# Fitting a minibinder to a ferredoxin, substitution by substitution

The surface this binder covers is a patchwork of short helices and loops, where hydrophobic side chains lie beside acidic ones and stretches of exposed backbone. It belongs to a ferredoxin from Actinomycetes.

Target sequence: MAWKVEIDPRQCIASGSCAAIAPDLFTVDGAHARPLKEHIEEDERALDAADLCPALAITVHDGEGGVIGPRP

The starting minibinder, 77 residues long: SINIIRRMIEEYRRMIKGMSALAILRTTGIGIINILNFWREMRAKGFMSDVSYKDVKRLLKEFVRDALEEVIREMNQ

Predicted structure:
Amino acid sequence: MAWKVEIDPRQCIASGSCAAIAPDLFTVDGAHARPLKEHIEEDERALDAADLCPALAITVHDGEGGVIGPRP
Amino acid sequence: SINIIRRMIEEYRRMIKGMSALAILRTTGIGIINILNFWREMRAKGFMSDVSYKDVKRLLKEFVRDALEEVIREMNQ
Repeated sequence: MAWKVEIDPRQCIASGSCAAIAPDLFTVDGAHARPLKEHIEEDERALDAADLCPALAITVHDGEGGVIGPRP
Repeated sequence: SINIIRRMIEEYRRMIKGMSALAILRTTGIGIINILNFWREMRAKGFMSDVSYKDVKRLLKEFVRDALEEVIREMNQ
């Protein structure tokens, strides 16, 4: 089941933590971070990046559209 | 041992005290990067076999939570 990763550019401060956690899922190019692909196979590292984002700019959705990251 | 990572986090907690909200967020991001890179490097050299990725994630998640609480305190003055 494919997941969707979104980054809110208004909240992202380009800290680079997401790329440090998952360099094959995220990149920092200029003003903010971006997912390399919006749709990914299930990968806990996307949830980790969302959990550890200090600006809380990352949201992960499951294949049914439900928000699964950041986790509480 | 995991105590080294705990001490690194405590140093970051001391650094962010009294910073502006944006500085706290930036410093927290730097801390996460440095701690992850340190742990990965130590593991690659054969150290910290008793410290799992799960352990590091748990400590970093606690650090982020504490940093966000500090942001809220800074915003409330």

All structures and outcomes here come from computation, not measurement.

At the start, the binder's second helix covers target residues G16, S17, A20, I21, L52 and P54. Its third helix meets the target's acidic E44, D48 and D51, along with L52 and L56. Each candidate is built on the current lead and compared with it.

## K57->I

What happens when K57->I removes a charge from helix 3? Predicted affinity rises, and this candidate becomes the current lead. The lysine forms salt bridges with target E44 and D48, but also sits near the positive target R71. Isoleucine simply rests against D48. Exposed salt bridges often contribute little, so relief from repulsion may outweigh their loss.

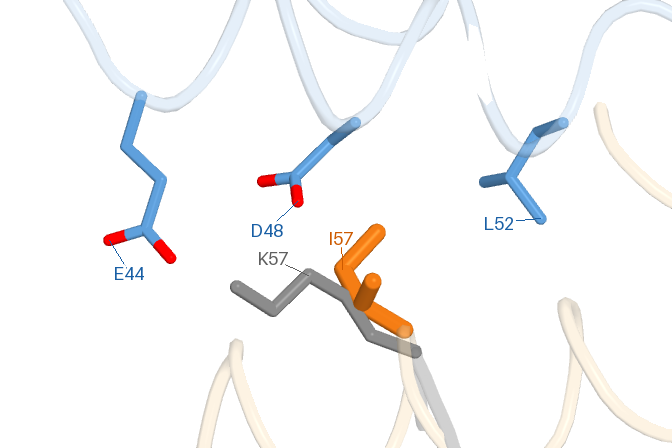
K57->I, with the old side chain in gray, the new one in orange, and target E44, D48 and L52 in blue. Dashes in these pictures mark polar contacts in a single prediction; the text counts only contacts that most of the models share.

## E69->K

Does reversing a charge on helix 3 with E69->K matter? Predicted affinity holds level, and the glutamate stays. Neither side chain makes lasting contact with the target.

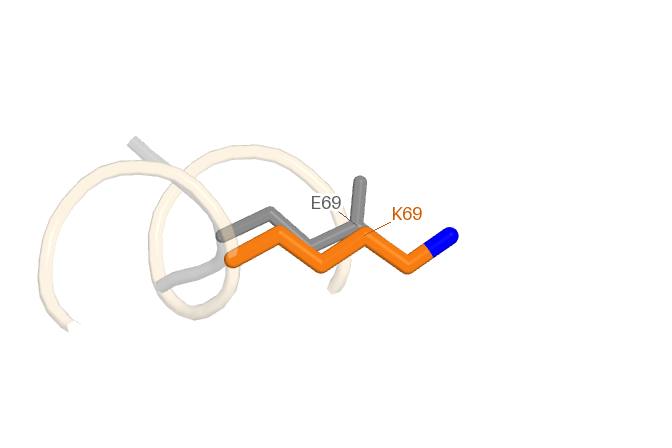
E69->K, with no target residue near enough to draw.

## I57->Y

How does an aromatic ring fare in I57->Y? It ties with the current lead in silico and is not kept. Tyrosine extends the packing from target D48 to D51 and L52, and hydrogen bonds to D51 and R71. Binder K61 gains a bond to the backbone of target P72 but leaves L52. The new polar contacts may only repay the cost of displacing water.

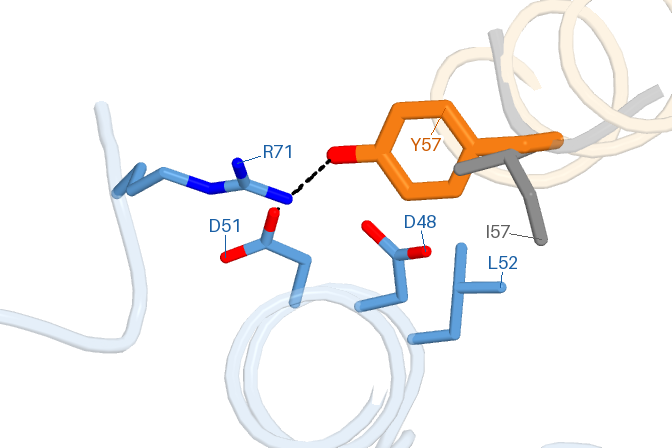
I57->Y beside target D48, D51, L52 and R71.

## I57->Y and K61->R

What if I57->Y comes with K61->R, one turn along the helix? The modelled interface is about as good as before, and neither is adopted. Tyrosine repeats its contacts. Arginine keeps lysine's salt bridge to target D51 and bonds to the backbone of R71 and P72, but it gives up L52 and remains near the charge of R71.

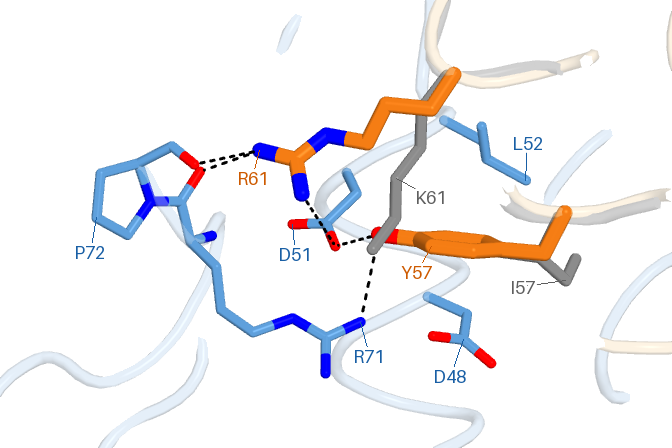
I57->Y and K61->R with target D48, D51, L52, R71 and P72.

## K54->A and V64->E

What comes of pairing K54->A with V64->E on helix 3? The pair is expected to reduce affinity and is dropped. Binder K54 only grazes target E44, so alanine loses little contact. Glutamate, however, puts a charge against the hydrophobic target L52 in place of valine, which seems the likelier cost. Binder T28 and L68 also lose their respective contacts with target P54 and L56.

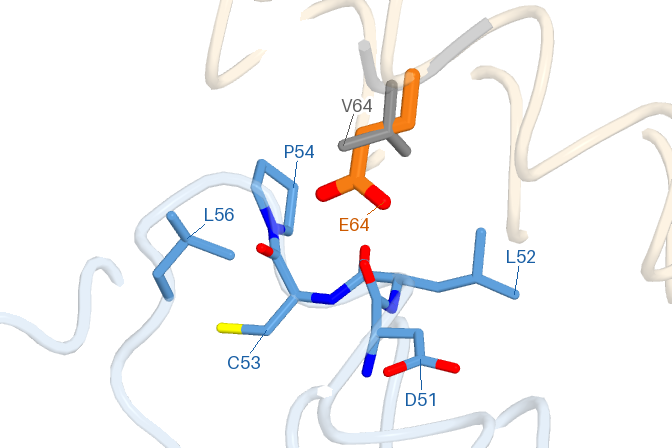
V64->E among target D51, L52, C53, P54 and L56.

## R40->P and L60->P

How does the binder respond to R40->P in helix 2 and L60->P in helix 3? It underperforms badly in silico, and both are discarded. In the current lead, R40 bonds to the backbone of target A20 and L60 lies against target L52. The candidate cannot be placed reliably on the target, plausibly because proline, lacking a backbone NH, disrupts both helices.

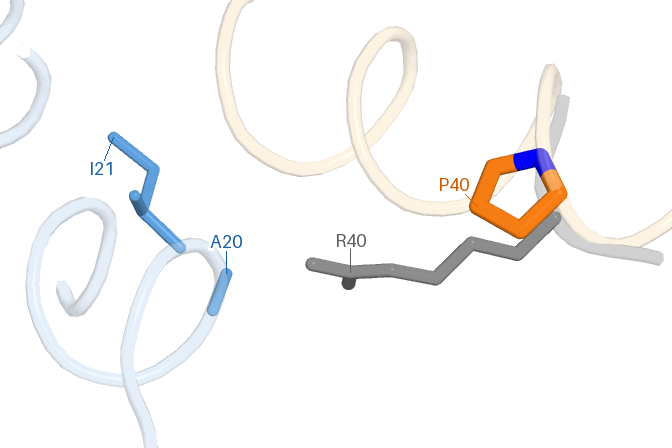
R40->P near target A20 and I21.

## L36->V

What does shortening a helix 2 side chain with L36->V do? It is predicted to be harmless, though leucine is retained. Leucine sits against target A20 and I21, while valine hardly reaches them, suggesting that close packing here is not essential.

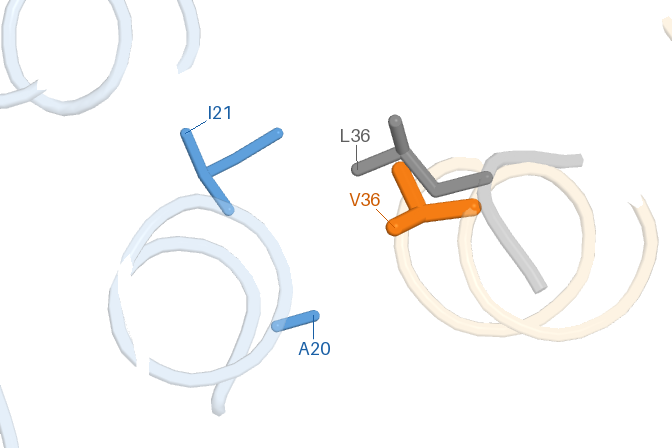
L36->V opposite target A20 and I21.

## I33->V

And what of I33->V, one turn earlier? Expected affinity is essentially unchanged, so the current lead stands. Valine loses isoleucine's contact with target S17 but still covers G16 and A20, which appears to be enough.

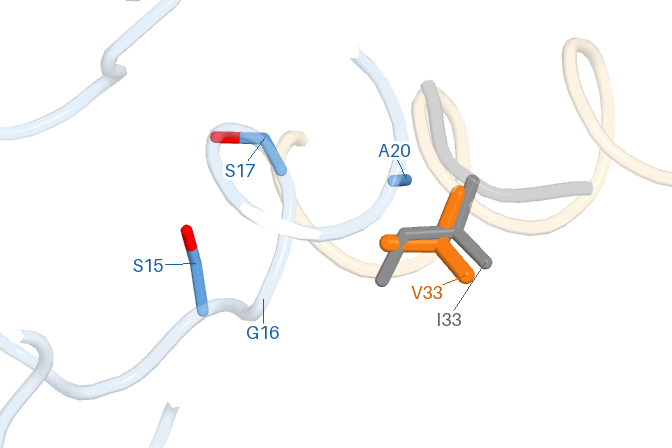
I33->V over target S15, G16, S17 and A20.

## R73->K

Does R73->K, near the end of helix 3, make a difference? The candidate performs about the same in silico and is set aside. The charge is conserved, and neither residue steadily engages the target.

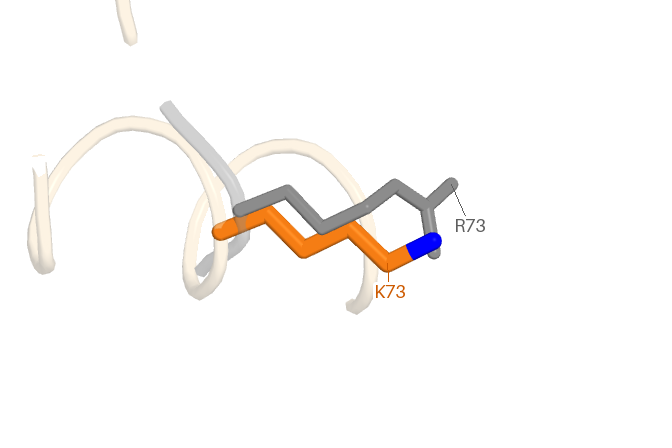
R73->K, with no target residue within drawing range.

## L59->A and L68->R

Where do L59->A and L68->R take helix 3? The modelled interface improves, and both enter the current lead. Like leucine, R68 lies against target L56, but it also hydrogen bonds to the backbone of target D51 and C53. Arginine's several donors suit exposed carbonyl oxygens, making this a plausible source of the gain. Binder position 59 has no stable target contact either way, but its contribution cannot be separated out.

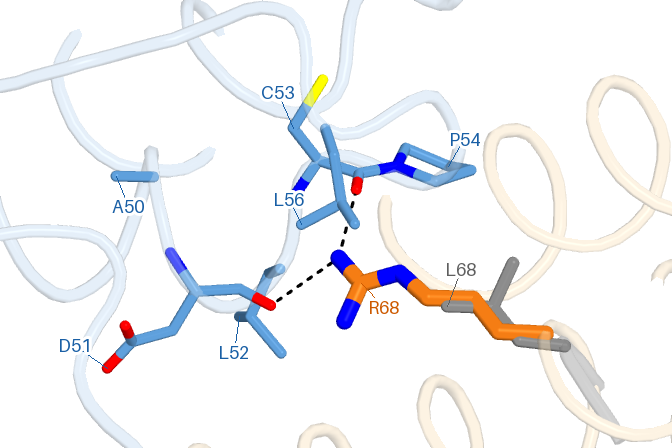
L68->R alongside target D51, C53, P54 and L56.

## V71->A

What follows from trimming the binder's helix 3 with V71->A? The substitution is predicted to be helpful and is carried forward. Neither residue holds a target contact, yet binder R68 gains a bond to the backbone of target P54, and binder I33 settles against target S17. The effect looks indirect, perhaps a small shift in how the helices sit.

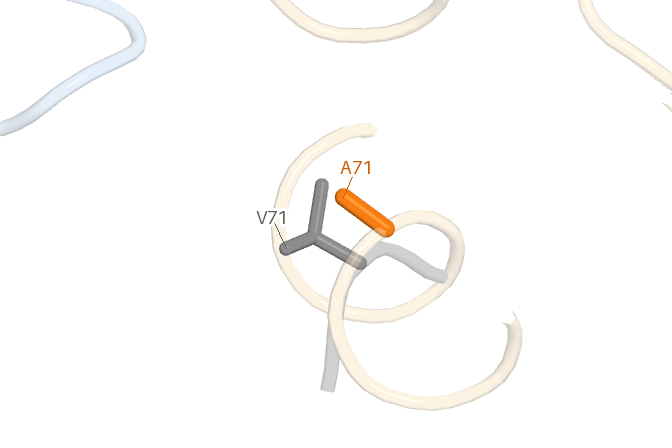
Binder V71->A, with no target residue close enough to show.

## R68->W

How does tryptophan compare with arginine in R68->W? Predicted affinity falls sharply, so arginine stays. Tryptophan preserves the contact with target L56 and the backbone bond to P54, but loses the bonds to D51 and C53. Its lone ring NH probably cannot replace arginine's spread of donors.

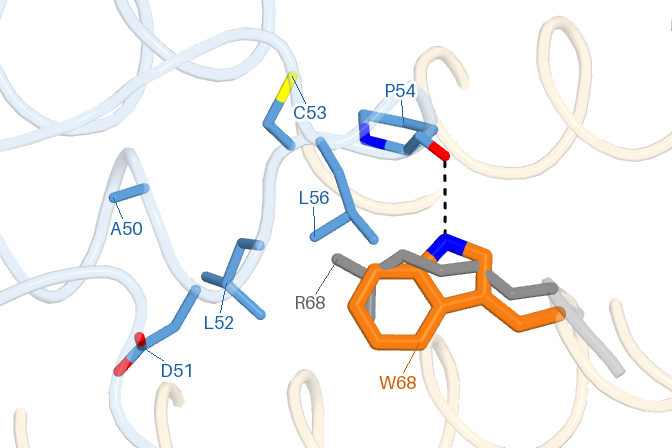
R68->W next to target D51, C53, P54 and L56.

## L25->Y

What is the effect of L25->Y, early in helix 2? The modelled interface deteriorates markedly, and leucine remains. Both side chains lean on target P54, so the contacts do not explain the drop. The larger, more polar ring may fit poorly here.

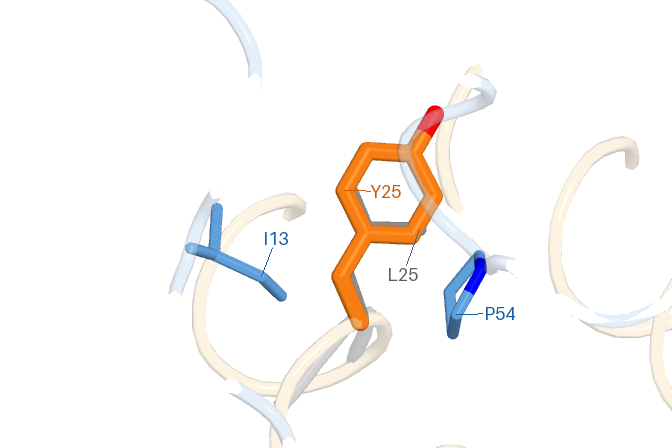
L25->Y with target I13 and P54.

## I33->L

Does swapping isomers with I33->L change anything? It is predicted to be harmful and is rejected. Leucine keeps target A20 but loses G16 and S17. Since valine is tolerated, the branch next to the backbone that it shares with isoleucine may be what suits this patch.

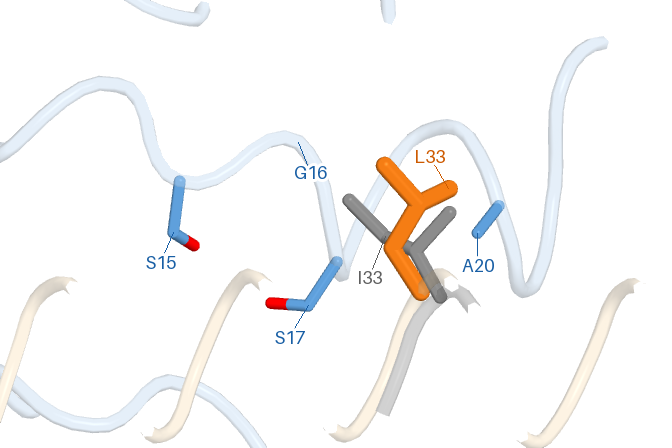
I33->L facing target S15, G16, S17 and A20.

## R26->L and I30->Q

What do R26->L and I30->Q do together on helix 2? They are expected to enhance affinity, and the candidate takes over as the current lead. Where arginine only brushes target I13, leucine makes a proper hydrophobic contact. Binder position 30 has no persistent target contact before or after. Leucine offers the more visible explanation, though glutamine may contribute too.

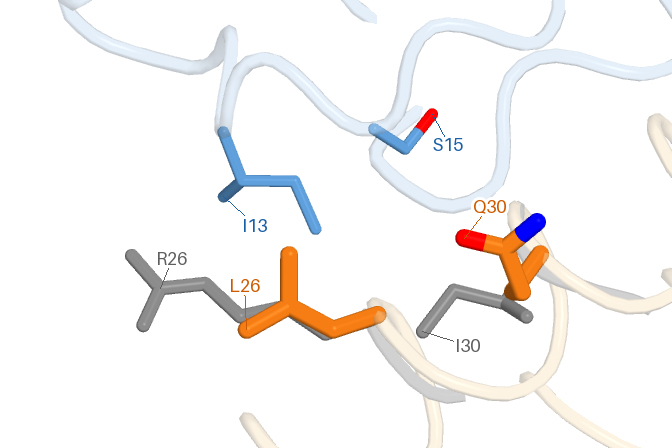
R26->L and I30->Q near target I13 and S15.

## L26->V

How does a shorter side chain do in L26->V? It underperforms in silico, and leucine is kept. Valine scarcely reaches target I13, and binder L22 loses that contact too. A new salt bridge from binder K61 to target D48 does not compensate, which suggests that covering I13 matters.

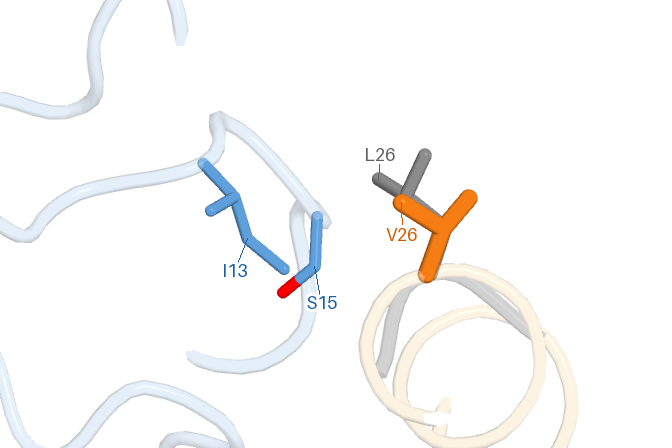
L26->V beside target I13 and S15.

## Y53->N

What happens when Y53->N puts a small amide on helix 3? Predicted affinity falls, so the tyrosine stays. Tyrosine both lies against target D48 and hydrogen bonds to it. Asparagine is also a donor, but it makes no lasting contact, presumably for lack of reach.

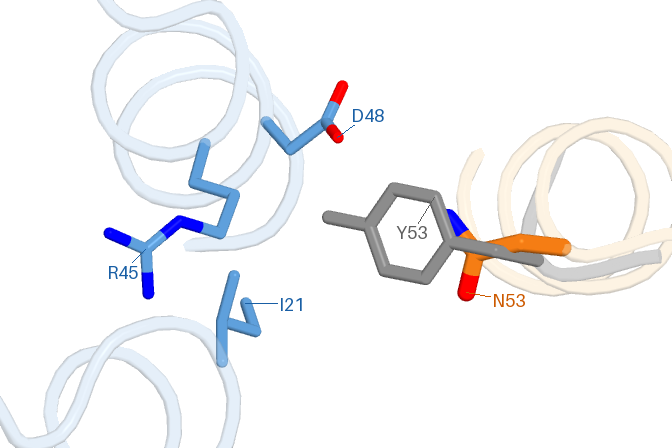
Y53->N with target I21, R45 and D48.

## G29->Q and L36->V

How does helix 2 take G29->Q combined with L36->V? The pair is expected to reduce affinity greatly and is not adopted. Glycine lightly touches target S15, S17 and P54, whereas glutamine presses on I13 and S15 and hydrogen bonds to S15. Valine keeps target A20 but loses I21.

Other contacts shift too. Binder T28 and I32 gain target P54 and binder Y53 gains target R45, while binder L22 and I33 lose target I13 and A20, respectively. Because L36->V alone is predicted to be harmless in an earlier lead, suspicion falls on glutamine, whose bulk may push the helix out of position.

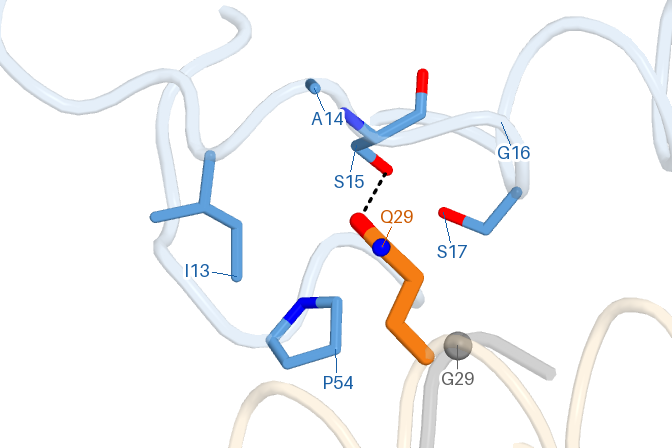
G29->Q amid target I13, S15, S17 and P54.

## The final design

The best design overall carries R26->L, I30->Q, K57->I, L59->A, L68->R and V71->A. It far outperforms the starting binder in silico, and its interface is predicted with confidence.

Final sequence: SINIIRRMIEEYRRMIKGMSALAILLTTGQGIINILNFWREMRAKGFMSDVSYKDVIRALKEFVRDAREEAIREMNQ

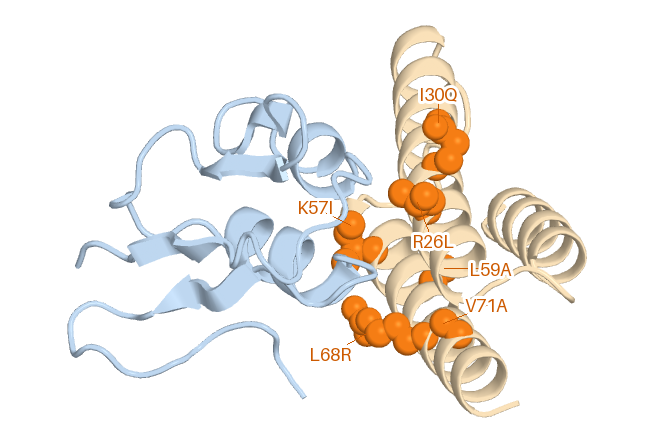
The final complex, with the target in pale blue, the binder in pale orange and the substituted side chains as orange spheres.

## What this target wants from a binder

Along helix 2, the predictions favor aliphatic side chains of the right shape. Binder L22 and L26 cover target I13, binder L25 meets target P54, and isoleucine or valine at binder position 33 fits over target G16 and A20. Position 36 accepts leucine or valine. Binder I32 adds packing against target S17 and L52, while binder R40 bonds to the backbone of target A20 and I21.

Along helix 3, they favor a tyrosine at 53 to reach target D48, an uncharged isoleucine or tyrosine at 57, and hydrophobic L60 and V64 against target L52. A positive residue at 61 pairs with target D51, and arginine at 68 supplies hydrogen bonds to the backbone of target D51, C53 and P54.

The predictions argue against tyrosine at binder position 25, tryptophan at 68, leucine at 33, and shorter side chains at 26 or 53. With less certainty, since these come from paired substitutions, they also disfavor prolines within the helices, a negative charge at 64 and bulk in place of G29.